User: The target is 30S ribosomal protein S17 from unclassified Mycoplasmatales. Where does this 91-residue minibinder sit on it?

Target: MNQVFTGTVIGLKNAKTATVELVTNRLHDKYRKLIKSKKKIQAHNENHELQVGDRVIIKSSRPYSATKRFLVIEKVKSAIPRGVVE

Starting binder: SEEEEKEMILVIIEEVAIIAKFAIKGEMTPQEFIAYLKNVAAQNAEIDPEFAAMLNEQVELLEAEENPSDELYEKILQILKDFKENYEENQ

Co-folded model of the target and the binder:
């Protein structure tokens, strides 16, 4: 199944590997409240200049390794550097 | 909070528009775009049912055509733009 997601880069472990965080919403049965759930996906980054906080589009792909089954296809929005507003 | 959810929806609308442009360029299959739209609609159905309903309407239009035309994608882009503008005005 070919899947496309948007997420936020939370880690750059290797030059070609981005850890992307996806936020999903789940309905809490008991309280009828939406609960945000976060999922982390490793994605291959071939040639994009990424930094922590960037919004990226990832697409499912053939496995690059046991844990990398997604490819970064585009940067949607560059991060606002942390602490700059301070 | 309700304000944070509205800001999130505005950001998501912008992201959907960017992904639609990728589909127009042929960098994404119609099936991939449809799967993306279904997921976004499902994830936001409780937060903003009107937004989810709008996305699902676009899914139905895309699924009705074996090979969606560029004109259909451009129509969807315009619908997204109109939705965003109306959403901002109702703040």
């Amino acid at each position: 199944m070919n899947q496309v997601f948007t997420g936020t880069v939370i880690g750059l472990k290797n030059a070609k590997t981005a850890t992307v965080e996806l936020v999903t919403n789940r309905l809490h049965d008991k309280y009828r409240k939406l609960i945000k759930s976060k999922k982390k996906i490793q994605a291959h980054n071939e040639n994009h200049e990424l930094q922590v906080g960037d919004r990226v589009i990832i697409k499912s792909s053939r496995p690059y390794s046991a844990t990398k089954r997604f490819l970064v296809i585009e940067k949607v929005k560059s991060a606002i550097p942390r602490g700059v507003v301070e | 909070s309700e304000e944070e959810e509205k800001e999130m929806i505005l950001v998501i609308i912008e992201e959907v528009a960017i992904i639609a442009k990728f589909a127009i360029k042929g960098e994404m299959t119609p099936q991939e775009f449809i799967a993306y739209l279904k997921n976004v609609a499902a994830q936001n159905a409780e937060i903003d049912p009107e937004f989810a309903a709008m996305l699902n309407e676009q899914v139905e239009l895309l699924e009705a055509e074996e090979n969606p035309s560029d004109e259909l994608y451009e129509k969807i882009l315009q619908i997204l733009k109109d939705f965003k503008e109306n959403y901002e005005e109702n703040q």

Advisor: Mostly on the target's strands. In binder helix 1, E15 hydrogen-bonds to target T6 and forms a salt bridge with R55, while binder I19 and F22 rest on target I57 and E74. Helix 2 runs from target N2, V4 and K59 across to T24, N25 and L34. Nothing here is measured in a lab: structures and outcomes alike are computed predictions.

User: What does I18R+A35V do?

Advisor: It ranks lower than the start. Binder I18 in helix 1 only grazes target V76, as does A35 in helix 2 with target N2. The candidate cannot be placed reliably, so crowding by the larger side chains is only a guess.

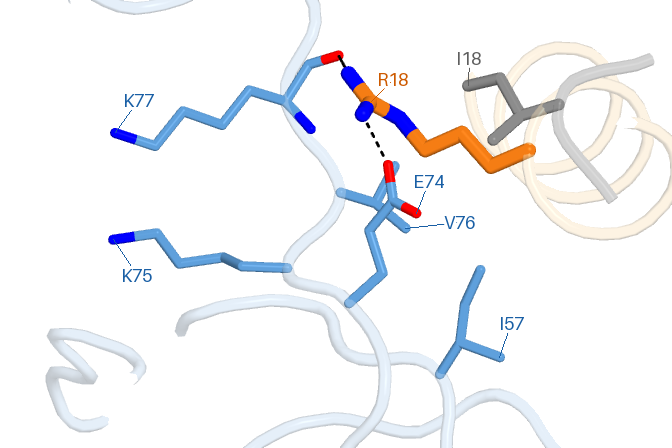
I18R near target I57, E74 and V76, with the old side chain gray, the new one orange and target residues blue. These views use one predicted model apiece and draw its polar contacts as dashes; the discussion ignores those that don't recur across predictions.

User: And M28K+E32R?

Advisor: This pair is predicted to bind worse. Binder loop residue M28 brushes target V4 and I73, while E32 in helix 2 lies against target N2 and V4 and pairs with K59. The new placement is uncertain, but putting a positive charge opposite that lysine plausibly costs the salt bridge.

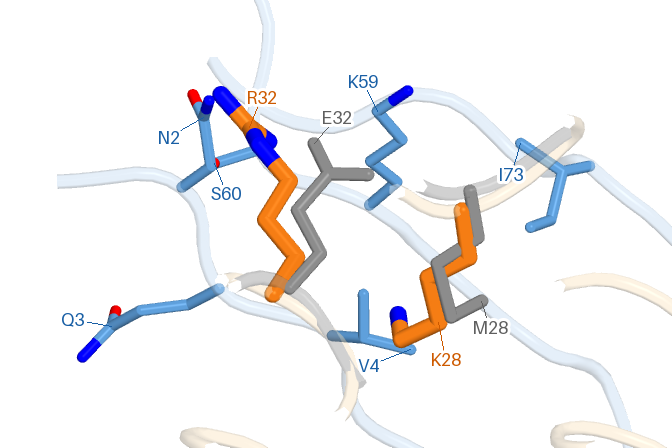
M28K+E32R laid onto the earlier pose, near target N2, V4, K59 and I73.

User: What about I47M, in helix 2?

Advisor: The ranking is essentially unchanged. Both hydrophobic side chains cover target N25 and L34. Binder N39 gains a hydrogen bond to the target V4 backbone without evident benefit, and the start remains the current lead.

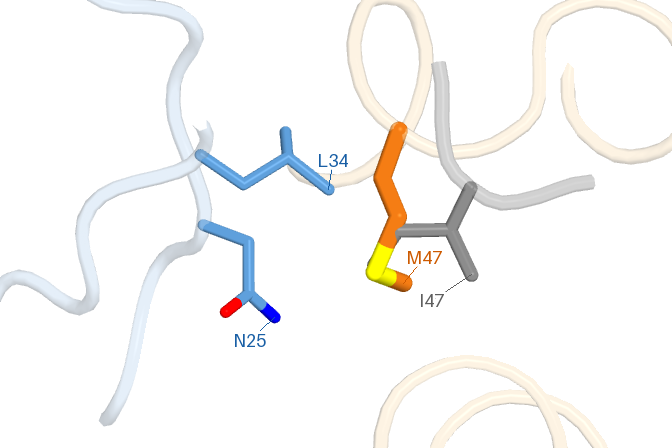
I47M beside target N25 and L34.

User: How does F22L+Q43N fare?

Advisor: It ranks higher and becomes the current lead. Leucine keeps the helix 1 contact with target E74. In helix 2, N43 still lies against target T24, and its amide bonds to the backbone of target V23 as well as N25, though its own backbone bond to N25 goes. The shorter amide may fit this strand better, but either mutation could be responsible.

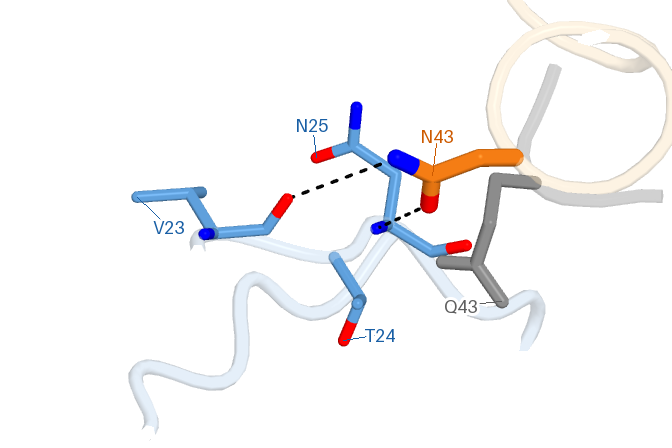
Q43N beside target V23, T24 and N25.

User: What happens with E15D+K84R?

Advisor: Predicted binding is worse, so neither is kept. Binder E15 holds target T6 and R55, whereas K84 in helix 4 has no consistent target partner. Both mutations preserve charge, and with no dependable placement for the candidate, the contacts do not explain the drop.

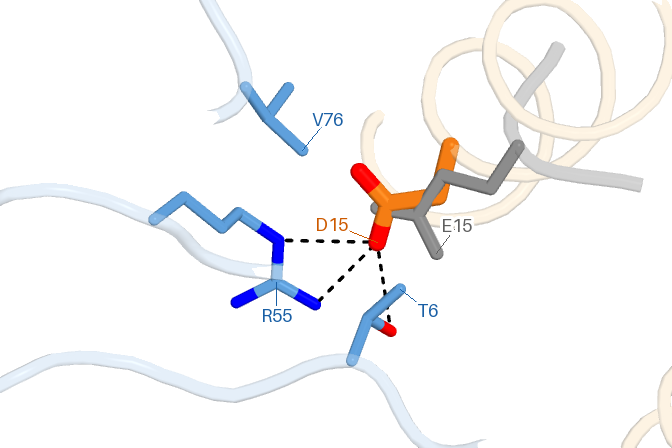
E15D near target T6, R55 and V76.

User: And M28Q+N43Y?

Advisor: That candidate ranks lower. Binder Q28 touches target V4 as methionine does. Y43 lies against target V23, N25 and K36, but gives up asparagine's hydrogen bonds to the strand. The binder shifts: helix 1 gains contacts with target K77 and I57, while binder E32 and Y36 leave target V4 and the K59 salt bridge breaks. The bulky ring may be displacing helix 2.

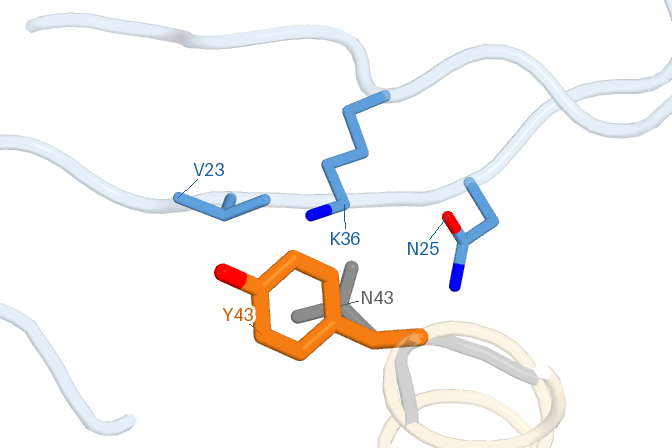
N43Y near target V23, N25 and K36, with the old binder laid onto the new pose.

User: What does E46P+L61K give?

Advisor: About the same ranking, so the current lead stays. Binder E46 in helix 2 rests on target L27 and L34, whereas proline only skims N25, R26 and L34. The binder N43 backbone regains its bond to target N25. Position 61, in helix 3, makes no lasting target contact with either side chain.

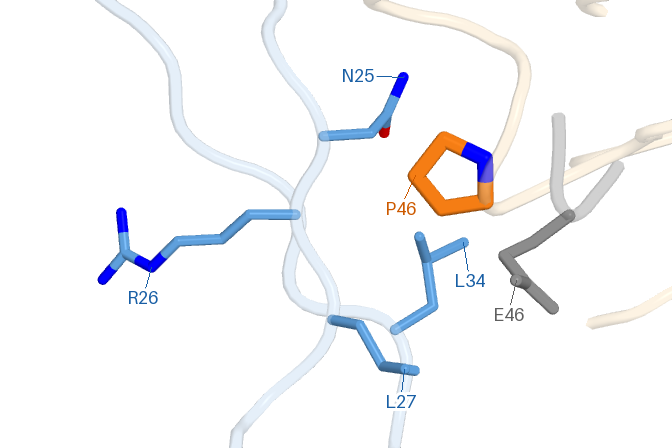
E46P near target N25, R26, L27 and L34.

User: And I19V+E46P?

Advisor: This one is predicted to bind better, and both mutations carry forward. The smaller V19 in helix 1 still reaches target I57, and P46 settles against target R26. The binder N43 backbone again bonds to target N25, while binder E32 loses contact with target N2. Since the previous candidate also has proline, the difference seems to lie in gaining valine or retaining binder L61.

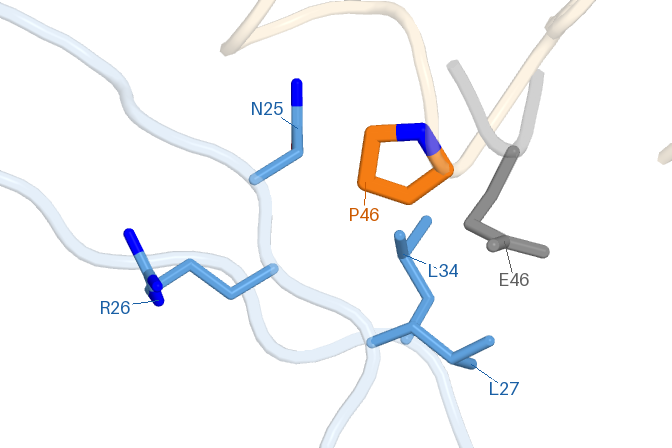
E46P with target N25, R26, L27 and L34 around it.

User: How about E15Q+N43L?

Advisor: It ranks far lower. Glutamine removes the charge that binder E15 offers target R55, and leucine lacks the amide that binder N43 uses on the backbone of target V23 and N25. No trustworthy placement emerges. Weakening polar anchors on both helices is a likely cause, though their shares cannot be separated.

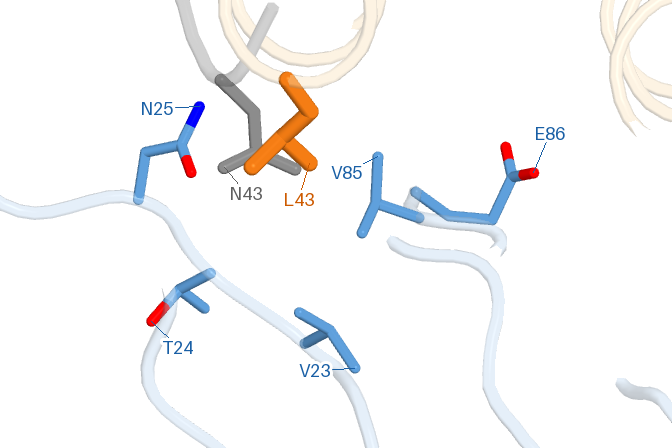
N43L near target V23, T24 and N25.

User: What does P46W do alone?

Advisor: It is predicted to bind worse, so proline stays. Tryptophan trades target R26 for L27 and L34. Farther away, binder E15, Y36 and N39 lose their packing against target V76, T6 and F5, respectively. This suggests that accommodating the large ring loosens the fit elsewhere.

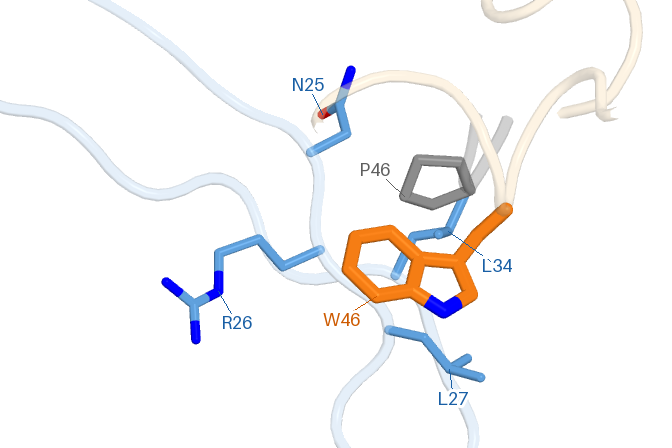
P46W near target N25, R26, L27 and L34.

User: And E15D by itself?

Advisor: It ranks higher and is the new current lead. Aspartate keeps the hydrogen bond to target T6 and the salt bridge with R55, but leaves V76. Binder V11, I18 and L22 gain contacts with target R55, I57 and I73, as though the shorter acid draws helix 1 closer. Helix 2 gives up some contact with target V4 and F5, and binder N43 loses its bond to target V23. The earlier drop with E15D may therefore reflect K84R or the different sequence background.

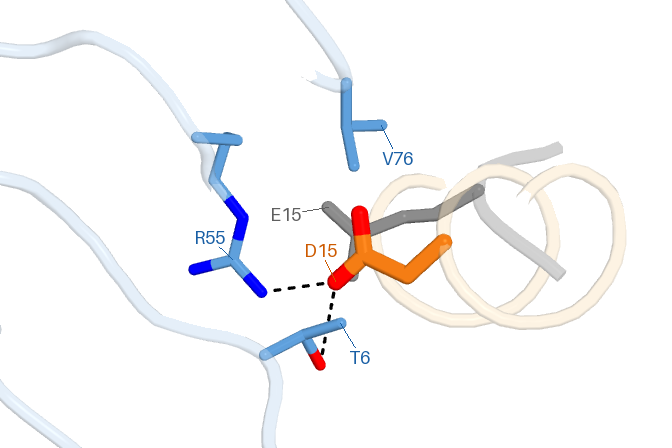
E15D beside target T6, R55 and V76.

User: What comes of I18A+M28V?

Advisor: Predicted binding is better, and both are kept. Binder A18 retains target V76 but loses I57. In the loop, V28 lightly touches target V4, K59 and I73, replacing methionine's firmer contact with V4. The contacts alone do not explain the gain, though smaller side chains may let the binder seat more easily.

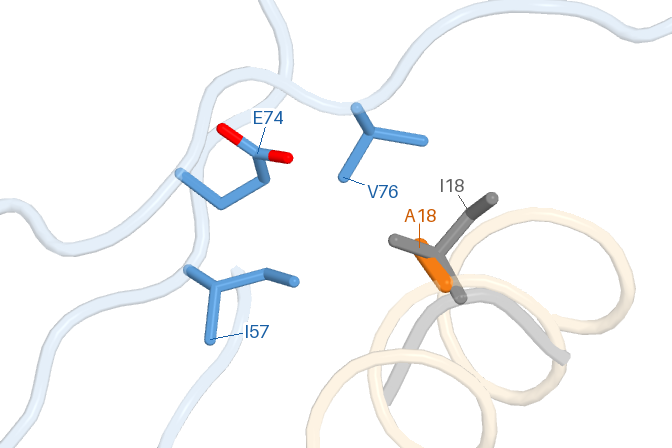
I18A near target I57, E74 and V76.

User: What about E32R on its own?

Advisor: It ranks lower than the current lead. Arginine preserves the packing and the hydrogen bond to the backbone at target N2, but loses the K59 salt bridge. Binder E27 also loses its backbone bond to that lysine, and binder L22 leaves target I73. This single mutation supports the inference that target K59 favors an acidic neighbor.

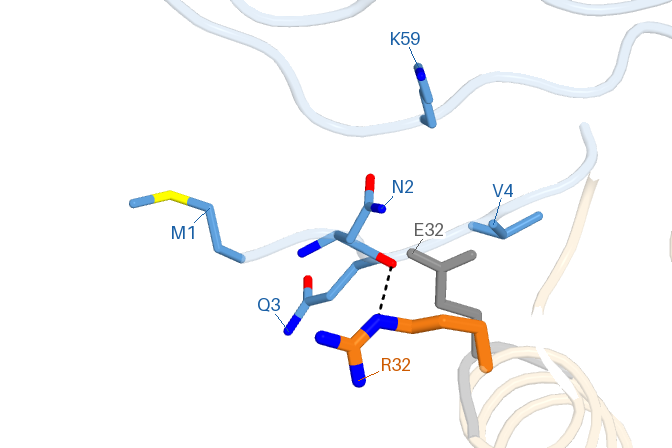
E32R near target N2, V4 and K59.

User: And A35R+Y36P?

Advisor: The candidate is predicted to bind far worse. In helix 2, Y36 spreads over target V4, F5 and T6 and hydrogen-bonds to T6, whereas proline hardly reaches V4. Binder A35 grazes target M1, and arginine finds no stable partner. The binder shifts, gaining contacts at target V4 and V23 but losing N43's packing on target T24 and backbone bonds at N2 and N25. Proline probably matters, since it removes the ring and can distort the middle of a helix.

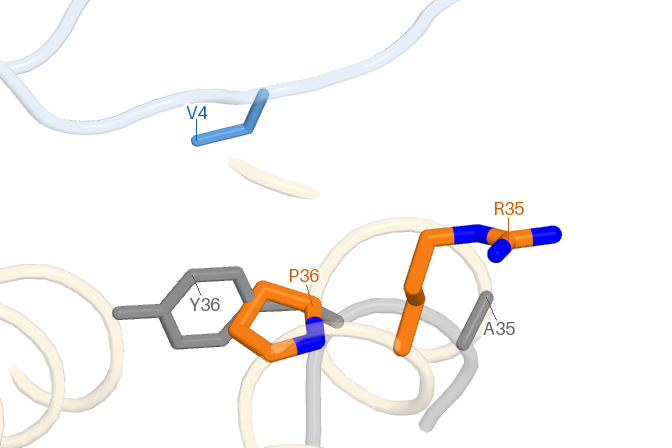
A35R+Y36P near target V4, with the old binder laid onto the new pose.

User: How does E27R+N43R compare?

Advisor: It ranks about level and is not kept. In the loop, R27 retains its backbone bond to target K59 and adds a bond to the target I73 backbone. Binder R43 keeps its backbone bonds to target N25, adds hydrogen bonds to target V23 and T24, and reaches target L22. The cost of ordering long, flexible side chains may offset these extra contacts.

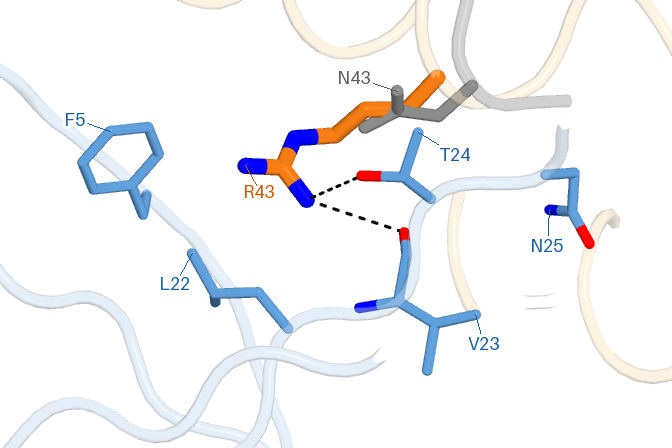
N43R near target L22, V23, T24 and N25.

User: And V28Q+Y36W?

Advisor: This pair ranks far lower. Binder Q28 presses against target V4, but W36 keeps only V4, losing F5 and T6 along with tyrosine's hydrogen bond. Binder E27 and E32 lose their hydrogen bonds to target K59 and N2. An aromatic ring alone seems insufficient at binder position 36, although glutamine may share the blame.

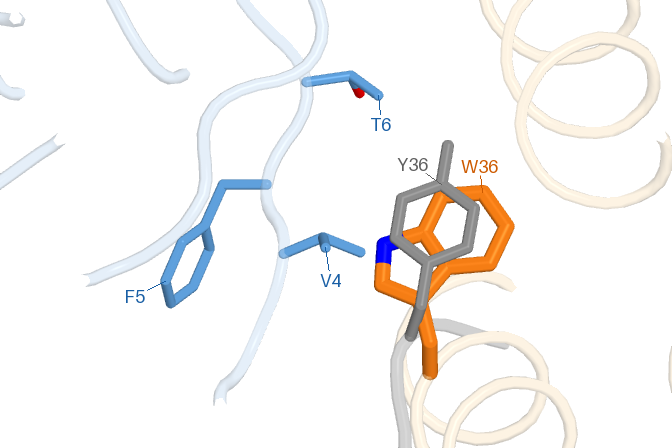
Y36W beside target V4, F5 and T6.

User: Which design comes out best overall?

Advisor: The one carrying E15D+I18A+I19V+F22L+M28V+Q43N+E46P. It ranks far higher than the start, and its interface is predicted with confidence.

Final binder: SEEEEKEMILVIIEDVAAVAKLAIKGEVTPQEFIAYLKNVAANNAPIDPEFAAMLNEQVELLEAEENPSDELYEKILQILKDFKENYEENQ

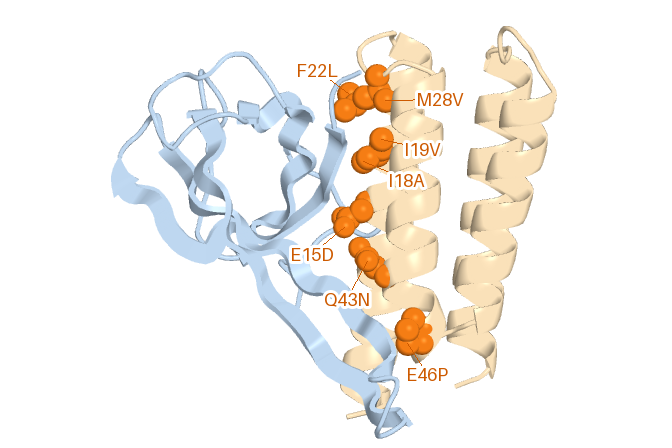
The whole final complex, with the target pale blue, the binder pale orange and side chains that differ from the start as orange spheres.

User: So what does this target want from a binder?

Advisor: On helix 1, the predictions favor a short acid at position 15, facing target T6 and R55. Compact hydrophobic residues at binder 18, 19 and 22 cover target I57, I73, E74 and V76, though none of those mutations is assessed alone.

On helix 2, they favor an acid at 32 for target K59, and tyrosine at 36 to span target V4, F5 and T6. Binder 43 suits a polar residue that lets its backbone bond to target N25: asparagine is carried forward, and arginine appears tolerated. Proline at binder 46 and isoleucine or methionine at 47 fit near target N25 and L34.

The predictions disfavor arginine at binder 32 and tryptophan at 46. Less certainly, because the mutations come in pairs, they also argue against removing the charge at 15, placing arginine at 18, replacing tyrosine at 36, or putting leucine or tyrosine at 43.